A lone tyrosine sits on a loop of the target, the only aromatic side chain in a site crowded with arginines. The target is the mercuric resistance operon regulatory protein from Burkholderiales, and the binder is an 80-residue minibinder.

Target sequence: MTEKMTISRLASAADVNVETVRFYQRTGLIDEPARPYSGYRTYGGDDVRRIRFIKRAQRLGFTLDEIASLLKLEGSQTCAATRDLAARKLAMVEAKLKDLLAIKTALAMMVSHCDSEHPSVGCPIIQALLDD

Starting binder: GPETPEEAKEREIKKKELMVKLKKAIEKYKDSNPEGAKELKQLVKNLKNANTSQMAKDIIEDYQDEMGMIKDLEREAAAQ

The binder's third helix lies across the site. Its D58 and D62 pair with target R22, D65 with target R35, and E66 with target R9, while M69 and D72 rest against the target's tyrosine, Y40. From the second helix, E39 reaches target S8, R9 and S12. Every structure and outcome here comes from computation, with nothing measured at the bench. Substitutions are always in the binder, and each variant is compared with the working design, the best one so far.

## Variant 1: E66L/M69Q

In the third helix, E66 hydrogen-bonds to target T6 and forms a salt bridge with R9, while M69 lies against target K4, M5, T6, R9 and Y40. The verdict on E66L/M69Q is reduced predicted binding, and the starting design stays.

The variant has no reliable placement on the target. Leucine cannot make glutamate's polar bonds, and glutamine is more polar than methionine, so either substitution could be responsible.

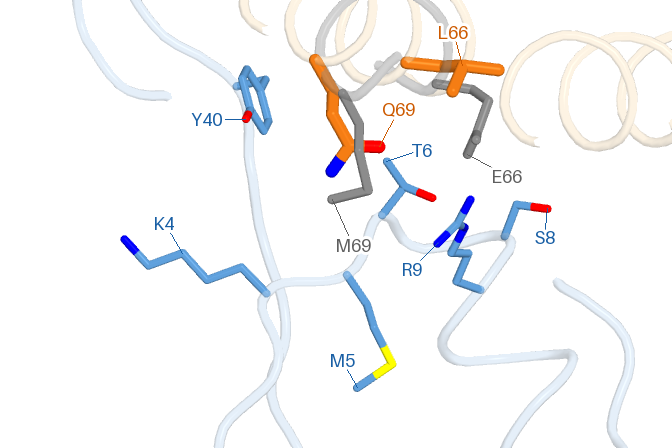
E66L/M69Q beside target T6, R9 and Y40, with old side chains gray, new ones orange and target residues blue. Here and below, any dashes link polar atoms that lie close in one sampled model; a bond that most other predictions lack is treated as absent in the text.

## Variant 2: I70V/D72A

Farther along that helix, I70 grazes target R9, and D72 pairs with target K4 and hydrogen-bonds to Y40. I70V/D72A is worth a look because it is predicted to impair binding. It is set aside.

No clear bound arrangement emerges. Losing the aspartate's polar bonds is a plausible cause, although the smaller valine may contribute.

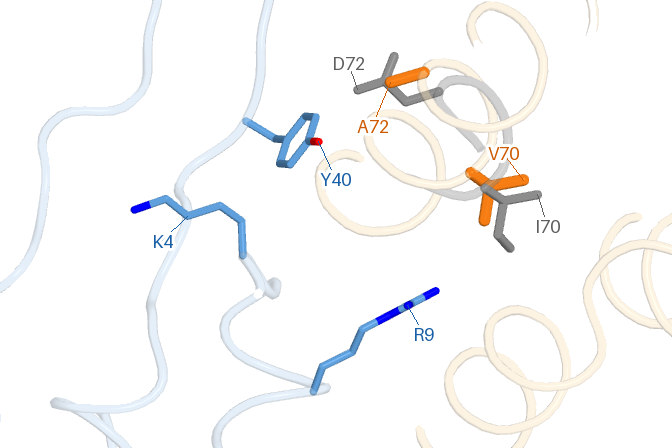
I70V/D72A with target K4, R9 and Y40.

## Variant 3: E35K/E39I

On the second helix, E35 brushes target R9, while E39 lies against it and hydrogen-bonds to target S8 and S12. With E35K/E39I, predicted binding goes up, and both substitutions enter the working design.

K35 forms a salt bridge with target E3, though it also sits near the like charge of R9. I39 gives up the hydrogen bonds and packs against target S8 and R9. Exposed hydrogen bonds compete with water, so that trade may be profitable, but neither substitution is tested alone.

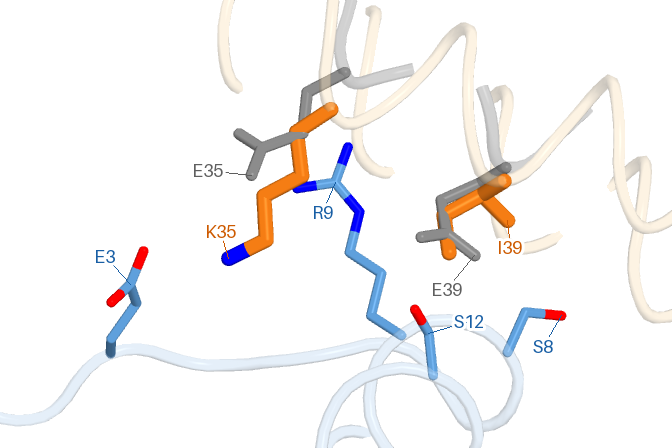
E35K/E39I with target E3, S8, R9 and S12.

## Variant 4: G68Q

G68, in the third helix, only just reaches target Y40. Incorporating G68Q is expected to leave affinity about the same, so glycine stays.

Glutamine settles against Y40, but binder D72 loses its packing on that ring. One contact may simply offset the other.

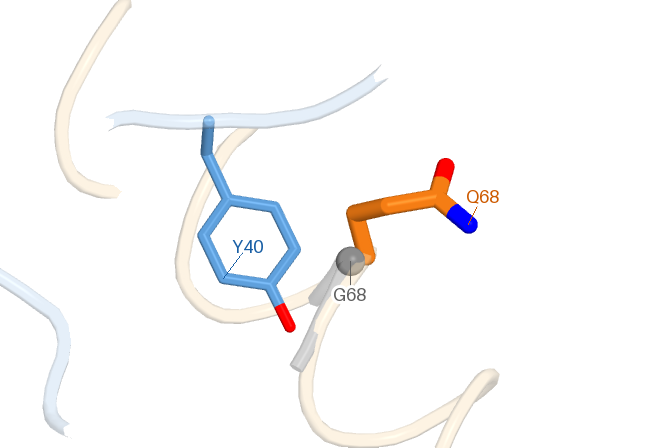
G68Q next to target Y40.

## Variant 5: D62F

D62 forms a salt bridge from the third helix to target R22. D62F likely makes a much looser binder than the working design, according to the prediction, and is dropped.

The binder can no longer be placed with confidence. Phenylalanine removes the negative charge facing the arginine and adds bulk, and both probably count against it.

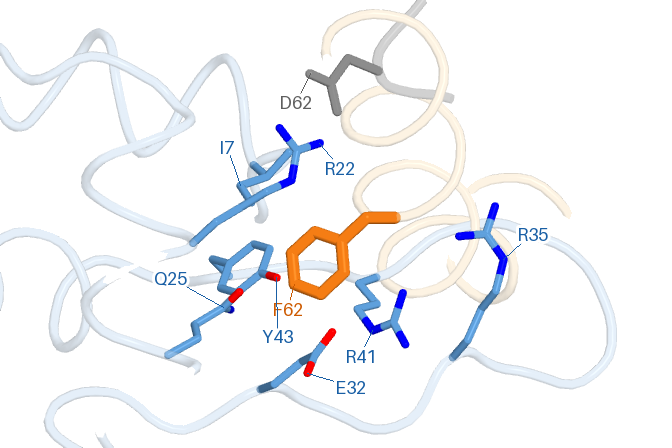
D62F overlaid on the earlier design's pose, near target I7, R22 and R35.

## Variant 6: G68W/M69W

G68 lies at the edge of target Y40, and M69 covers the patch formed by target K4, M5, T6, R9 and Y40. Introduced into the working design, G68W/M69W produces a large loss in computed binding and is not kept.

W68 contacts target G39 and Y40. W69 hydrogen-bonds to the backbone of target K4 and still meets T6, R9 and Y40, but the M5 contact goes, as does binder D72's packing on Y40. The large rings may fit this surface poorly even while touching it.

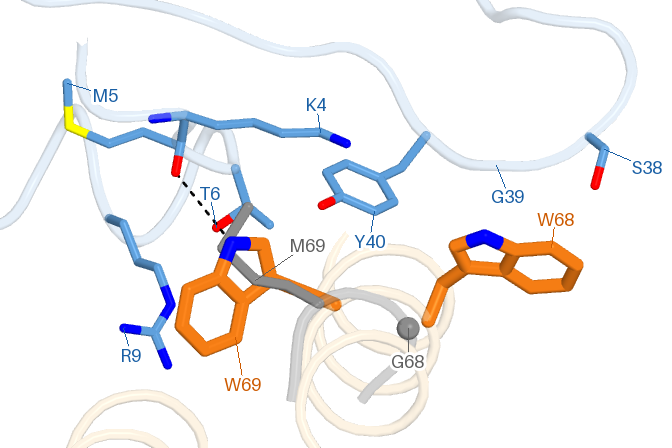
G68W/M69W among target K4, M5, T6, R9, G39 and Y40.

## Variant 7: E66D

E66 hydrogen-bonds to target T6 and lies along R9, with which it forms a salt bridge. The predicted verdict on E66D is sharply reduced binding, so glutamate remains.

Aspartate hydrogen-bonds to target T6 and S8 but loses R9, and binder M69 slips off target K4 and M5. Since the charge is unchanged, the likely problem is reach: the side chain is one methylene shorter.

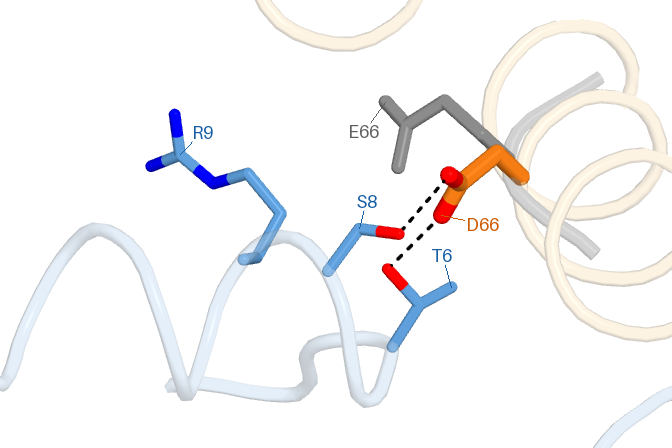
E66D with target T6, S8 and R9.

## Variant 8: D62K

D62 is an acidic partner of target R22. D62K merits a look because it severely impairs modelled binding. The working design keeps its aspartate.

No dependable complex is found. Lysine presumably turns attraction to the arginine into repulsion.

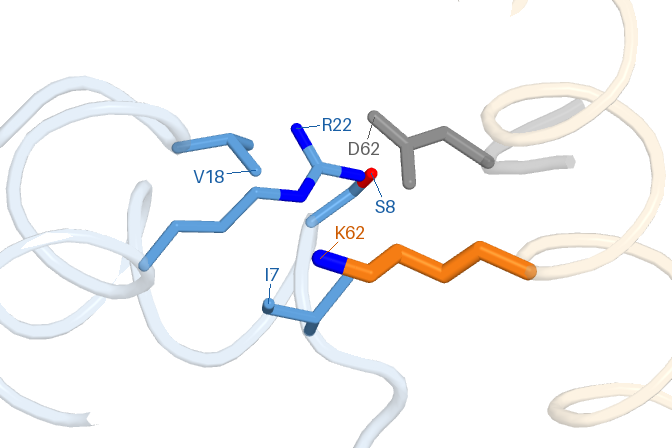
D62K laid onto the earlier design's pose, with target I7, S8, V18 and R22.

## Variant 9: D58S/M69K

D58 rests against target R22, close to the like-charged E19, while M69 occupies the patch between target T6, R9 and Y40. What happens to predicted binding with D58S/M69K is that it falls steeply, and the pair is discarded.

The binder's position becomes uncertain. A lysine near target K4 and R9 looks unfavorable, but an effect of the serine cannot be excluded.

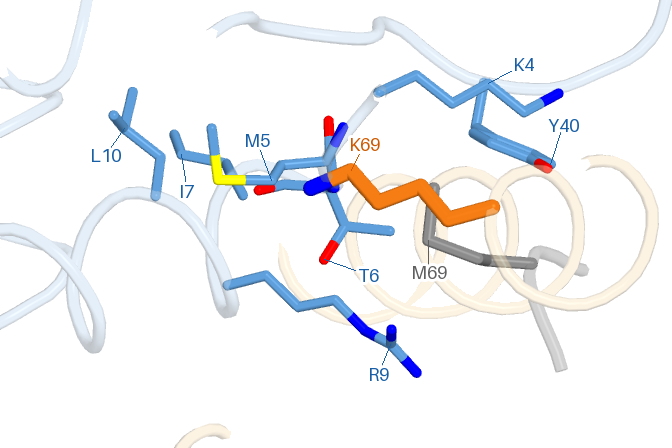
M69K superimposed on the earlier design's pose, near target K4, T6, R9 and Y40.

## Variant 10: L43I

L43, in the second helix, makes glancing contact with target S8. Incorporating L43I is predicted to boost affinity, and it joins the working design.

Isoleucine touches S8 just as lightly, so the contacts do not explain the gain.

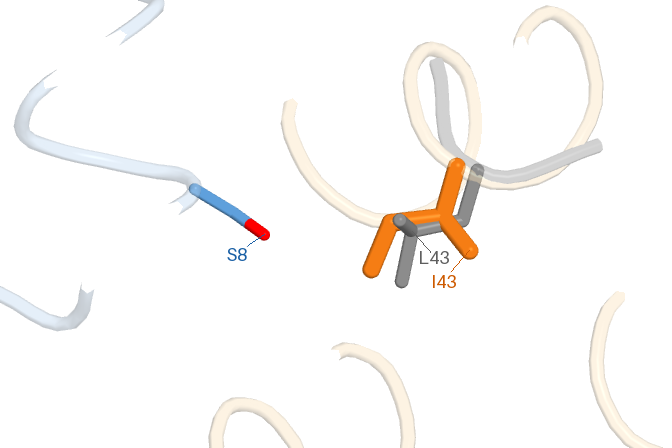
L43I beside target S8.

## Variant 11: D62E

D62 still holds its salt bridge to target R22. Relative to the working design, D62E is expected to give a far looser binder, and it is not adopted.

The charge is preserved, yet the binder finds no convincing position. Together with the phenylalanine and lysine results, this suggests that the site needs aspartate's short length and probably its charge too.

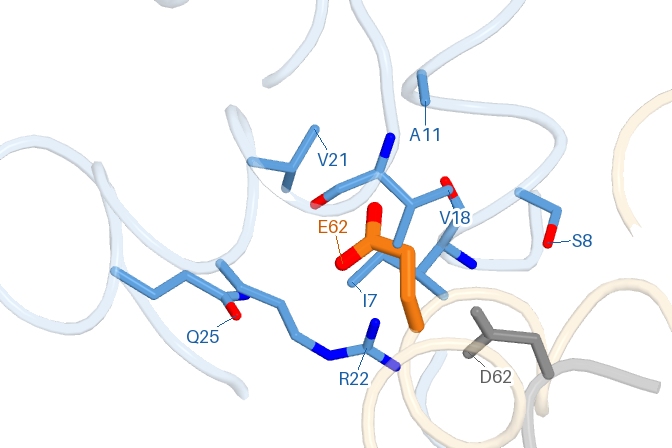
D62E on the earlier design's pose, with target I7, V18, R22 and Q25.

## Variant 12: E66A

E66 links target T6 and R9. Placed in the working design, E66A produces a large loss in predicted binding and is rejected.

The modelled complex is too uncertain to read contacts from. Alanine has neither the carboxylate nor the length of glutamate, which fits the idea that an acid must reach R9 from here.

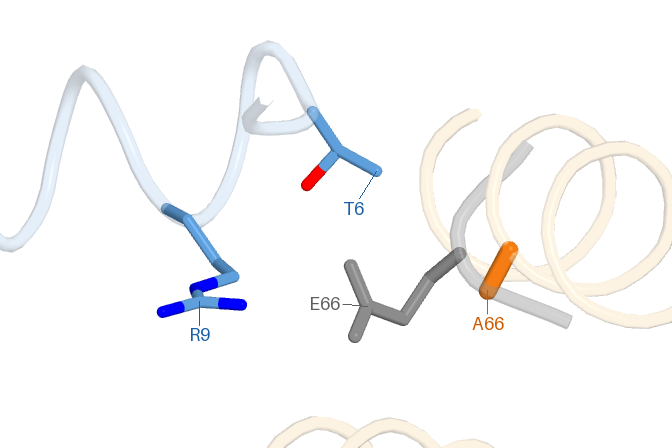
E66A with target T6 and R9.

## Variant 13: M69E/L73V

M69 nestles among target K4, M5, T6, R9 and Y40, and L73, a turn farther on, skims target R9. The verdict on M69E/L73V is greatly reduced computed binding, so neither is retained.

There is no trustworthy placement. Despite the nearby positive charges, this patch may prefer methionine's flexible, nonpolar chain to an acid, though the valine's share is unknown.

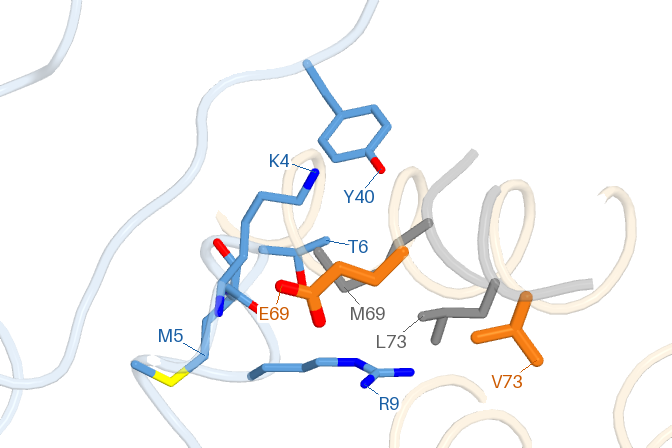
M69E/L73V overlaid on the earlier design's pose, with target K4, M5, T6, R9 and Y40.

## Variant 14: K35L/E61P

In the current working design, K35 only brushes target E3 and R9, while E61 in the third helix forms a salt bridge with target R35. K35L/E61P deserves attention because it is predicted to impair binding badly. Both existing residues stay.

No settled pose results. Proline removes an acid and tends to disrupt helices, which makes it the likelier culprit, although it is not tested alone.

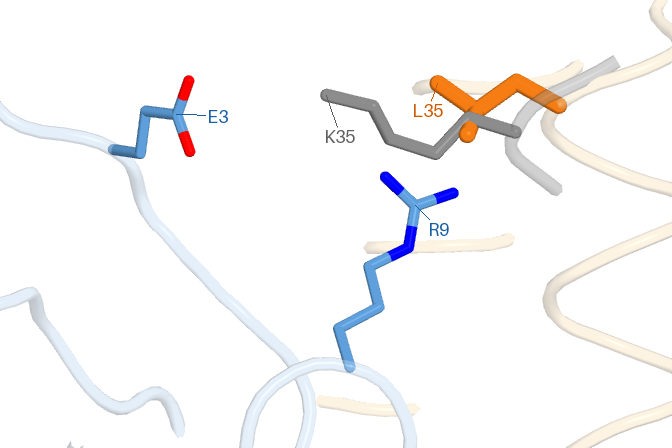
K35L laid onto the earlier design's pose, beside target E3 and R9.

## Variant 15: E61D

Here E61, a partner of target R35, changes by itself. With E61D, predicted binding goes far down, and glutamate is kept.

The variant cannot be positioned reliably. As at binder position 66, a shorter acid may fail to reach its arginine.

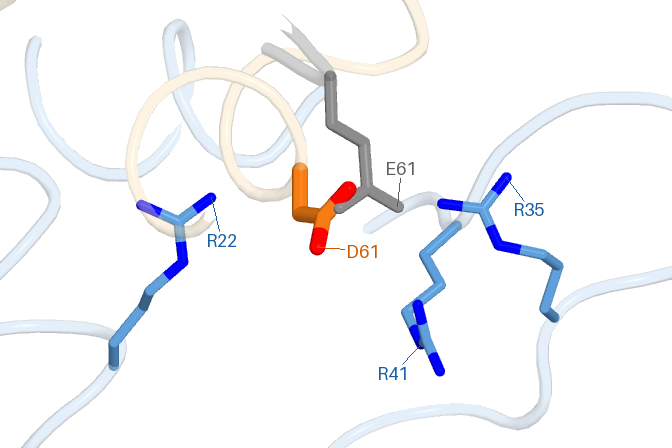
E61D on the earlier design's pose, near target R22, R35 and R41.

## Variant 16: I59Y

I59, in the third helix, has no consistent contact with the target. Incorporating I59Y is expected to raise affinity, and the substitution is carried forward.

Tyrosine packs against target E19 and hydrogen-bonds to it. Its longer side chain and hydroxyl group probably extend the interface to an acid that isoleucine could not engage.

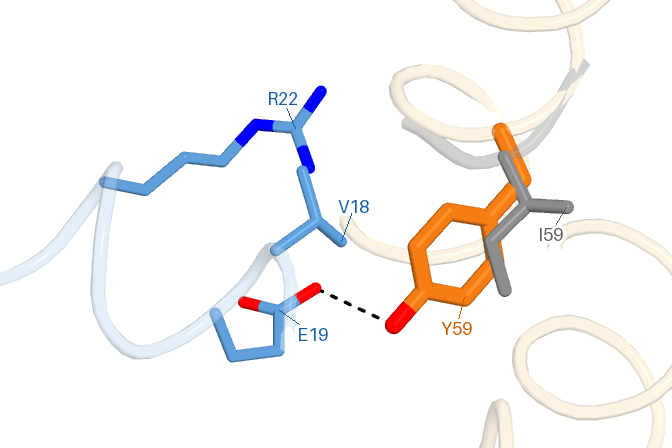
I59Y with target V18, E19 and R22.

## Variant 17: D62S/E66A

D62 pairs with target R22, and E66 engages target T6 and R9. By prediction, D62S/E66A makes the binder much looser than the working design, which stays as it is.

No credible bound pose appears. Both salt-bridging acids are gone, but E66A was already very damaging alone, so this says little about serine itself.

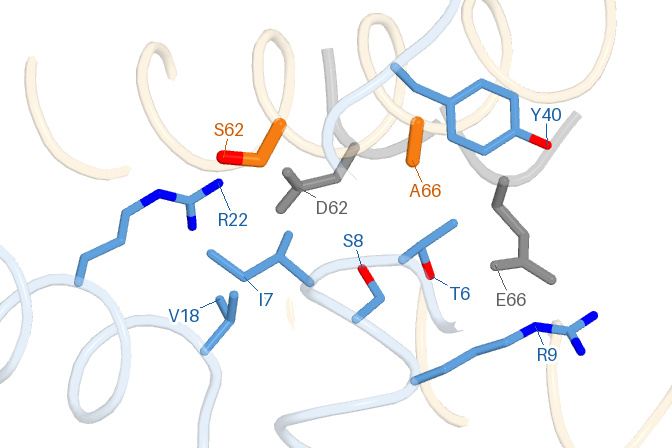
D62S/E66A superimposed on the earlier design's pose, with target T6, R9 and R22.

## Variant 18: N33E/D65Y

N33, in a binder loop, lightly touches target R9. D65, in the third helix, forms a salt bridge with target R35 and leans on Y40. Introduced together, N33E/D65Y produce a large loss in modelled binding and are left behind.

The binding geometry is unresolved. Replacing a small acid with a bulky ring near R35 could account for the loss, but the loop substitution may also matter.

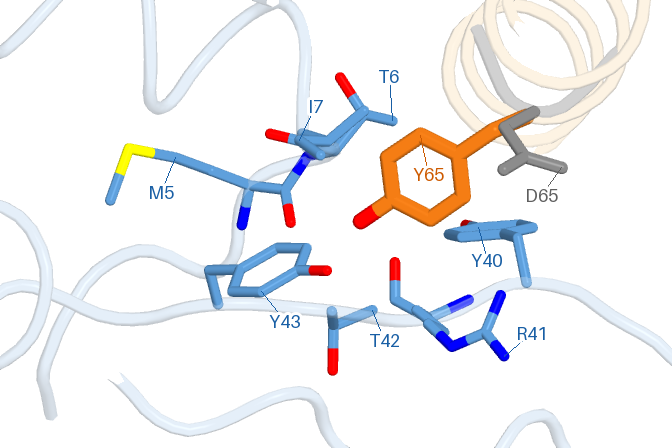
D65Y overlaid on the earlier design's pose, near target T6, Y40 and R41.

## Variant 19: I43T/E61D

I43 grazes target S8, while E61 now packs against target R35 and forms salt bridges with both R35 and R41. The verdict on I43T/E61D is much weaker predicted binding, and the working design is unchanged.

The complex is again poorly defined. The earlier E61D result suggests that shortening this acid is enough to cause the loss, leaving threonine's effect open.

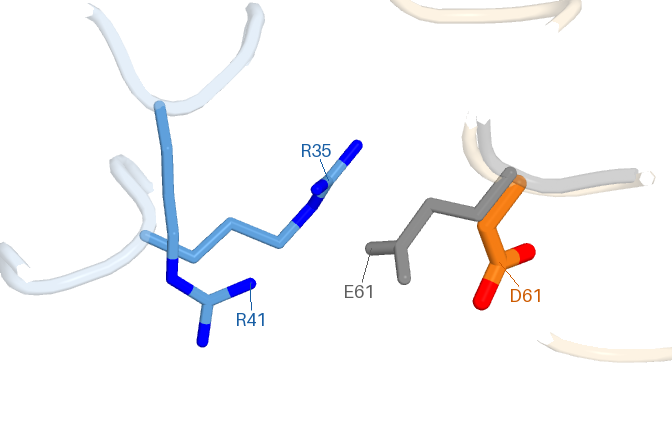
E61D laid onto the earlier design's pose, with target R35 and R41.

## What this target wants

The best design carries E35K/E39I/L43I/I59Y. It is predicted to bind far better than the starting design, and its interface is modelled with confidence.

Final binder: GPETPEEAKEREIKKKELMVKLKKAIEKYKDSNPKGAKILKQIVKNLKNANTSQMAKDYIEDYQDEMGMIKDLEREAAAQ

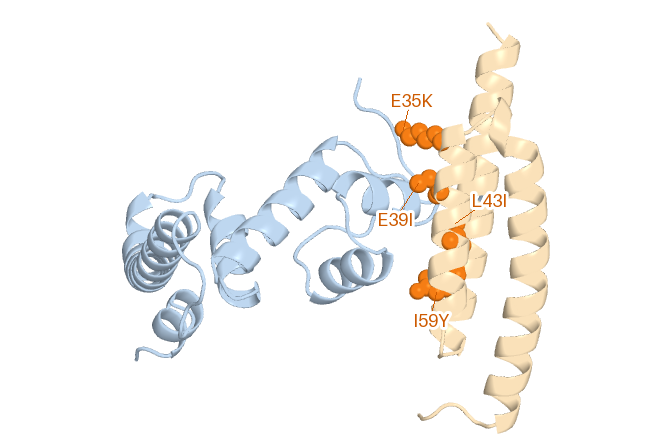
The whole final complex, with the target pale blue, the binder pale orange and side chains that differ from the start as orange spheres.

The predictions favor a helix whose acids are matched in length to the target's arginines: binder E61 for target R35 and R41, D62 for R22, and E66 for R9 and T6. Exchanging aspartate and glutamate at any of these positions is heavily penalized, so charge alone is not enough. Binder D58 and D65 add salt bridges to target R22 and R35, though neither is varied alone.

Around target Y40, the predictions appear to favor a flexible, nonpolar methionine at binder position 69 and a hydrogen-bonding aspartate at 72, on evidence from paired substitutions only. The gains come around this core: a tyrosine at 59 that reaches target E19, lysine at 35 together with an isoleucine at 39 that packs against target S8 and R9, and isoleucine at 43 for reasons the contacts do not reveal.

The predictions argue against removing, reversing or resizing the central acids and, less directly, against proline in the third helix or polar, charged or bulky replacements for binder M69.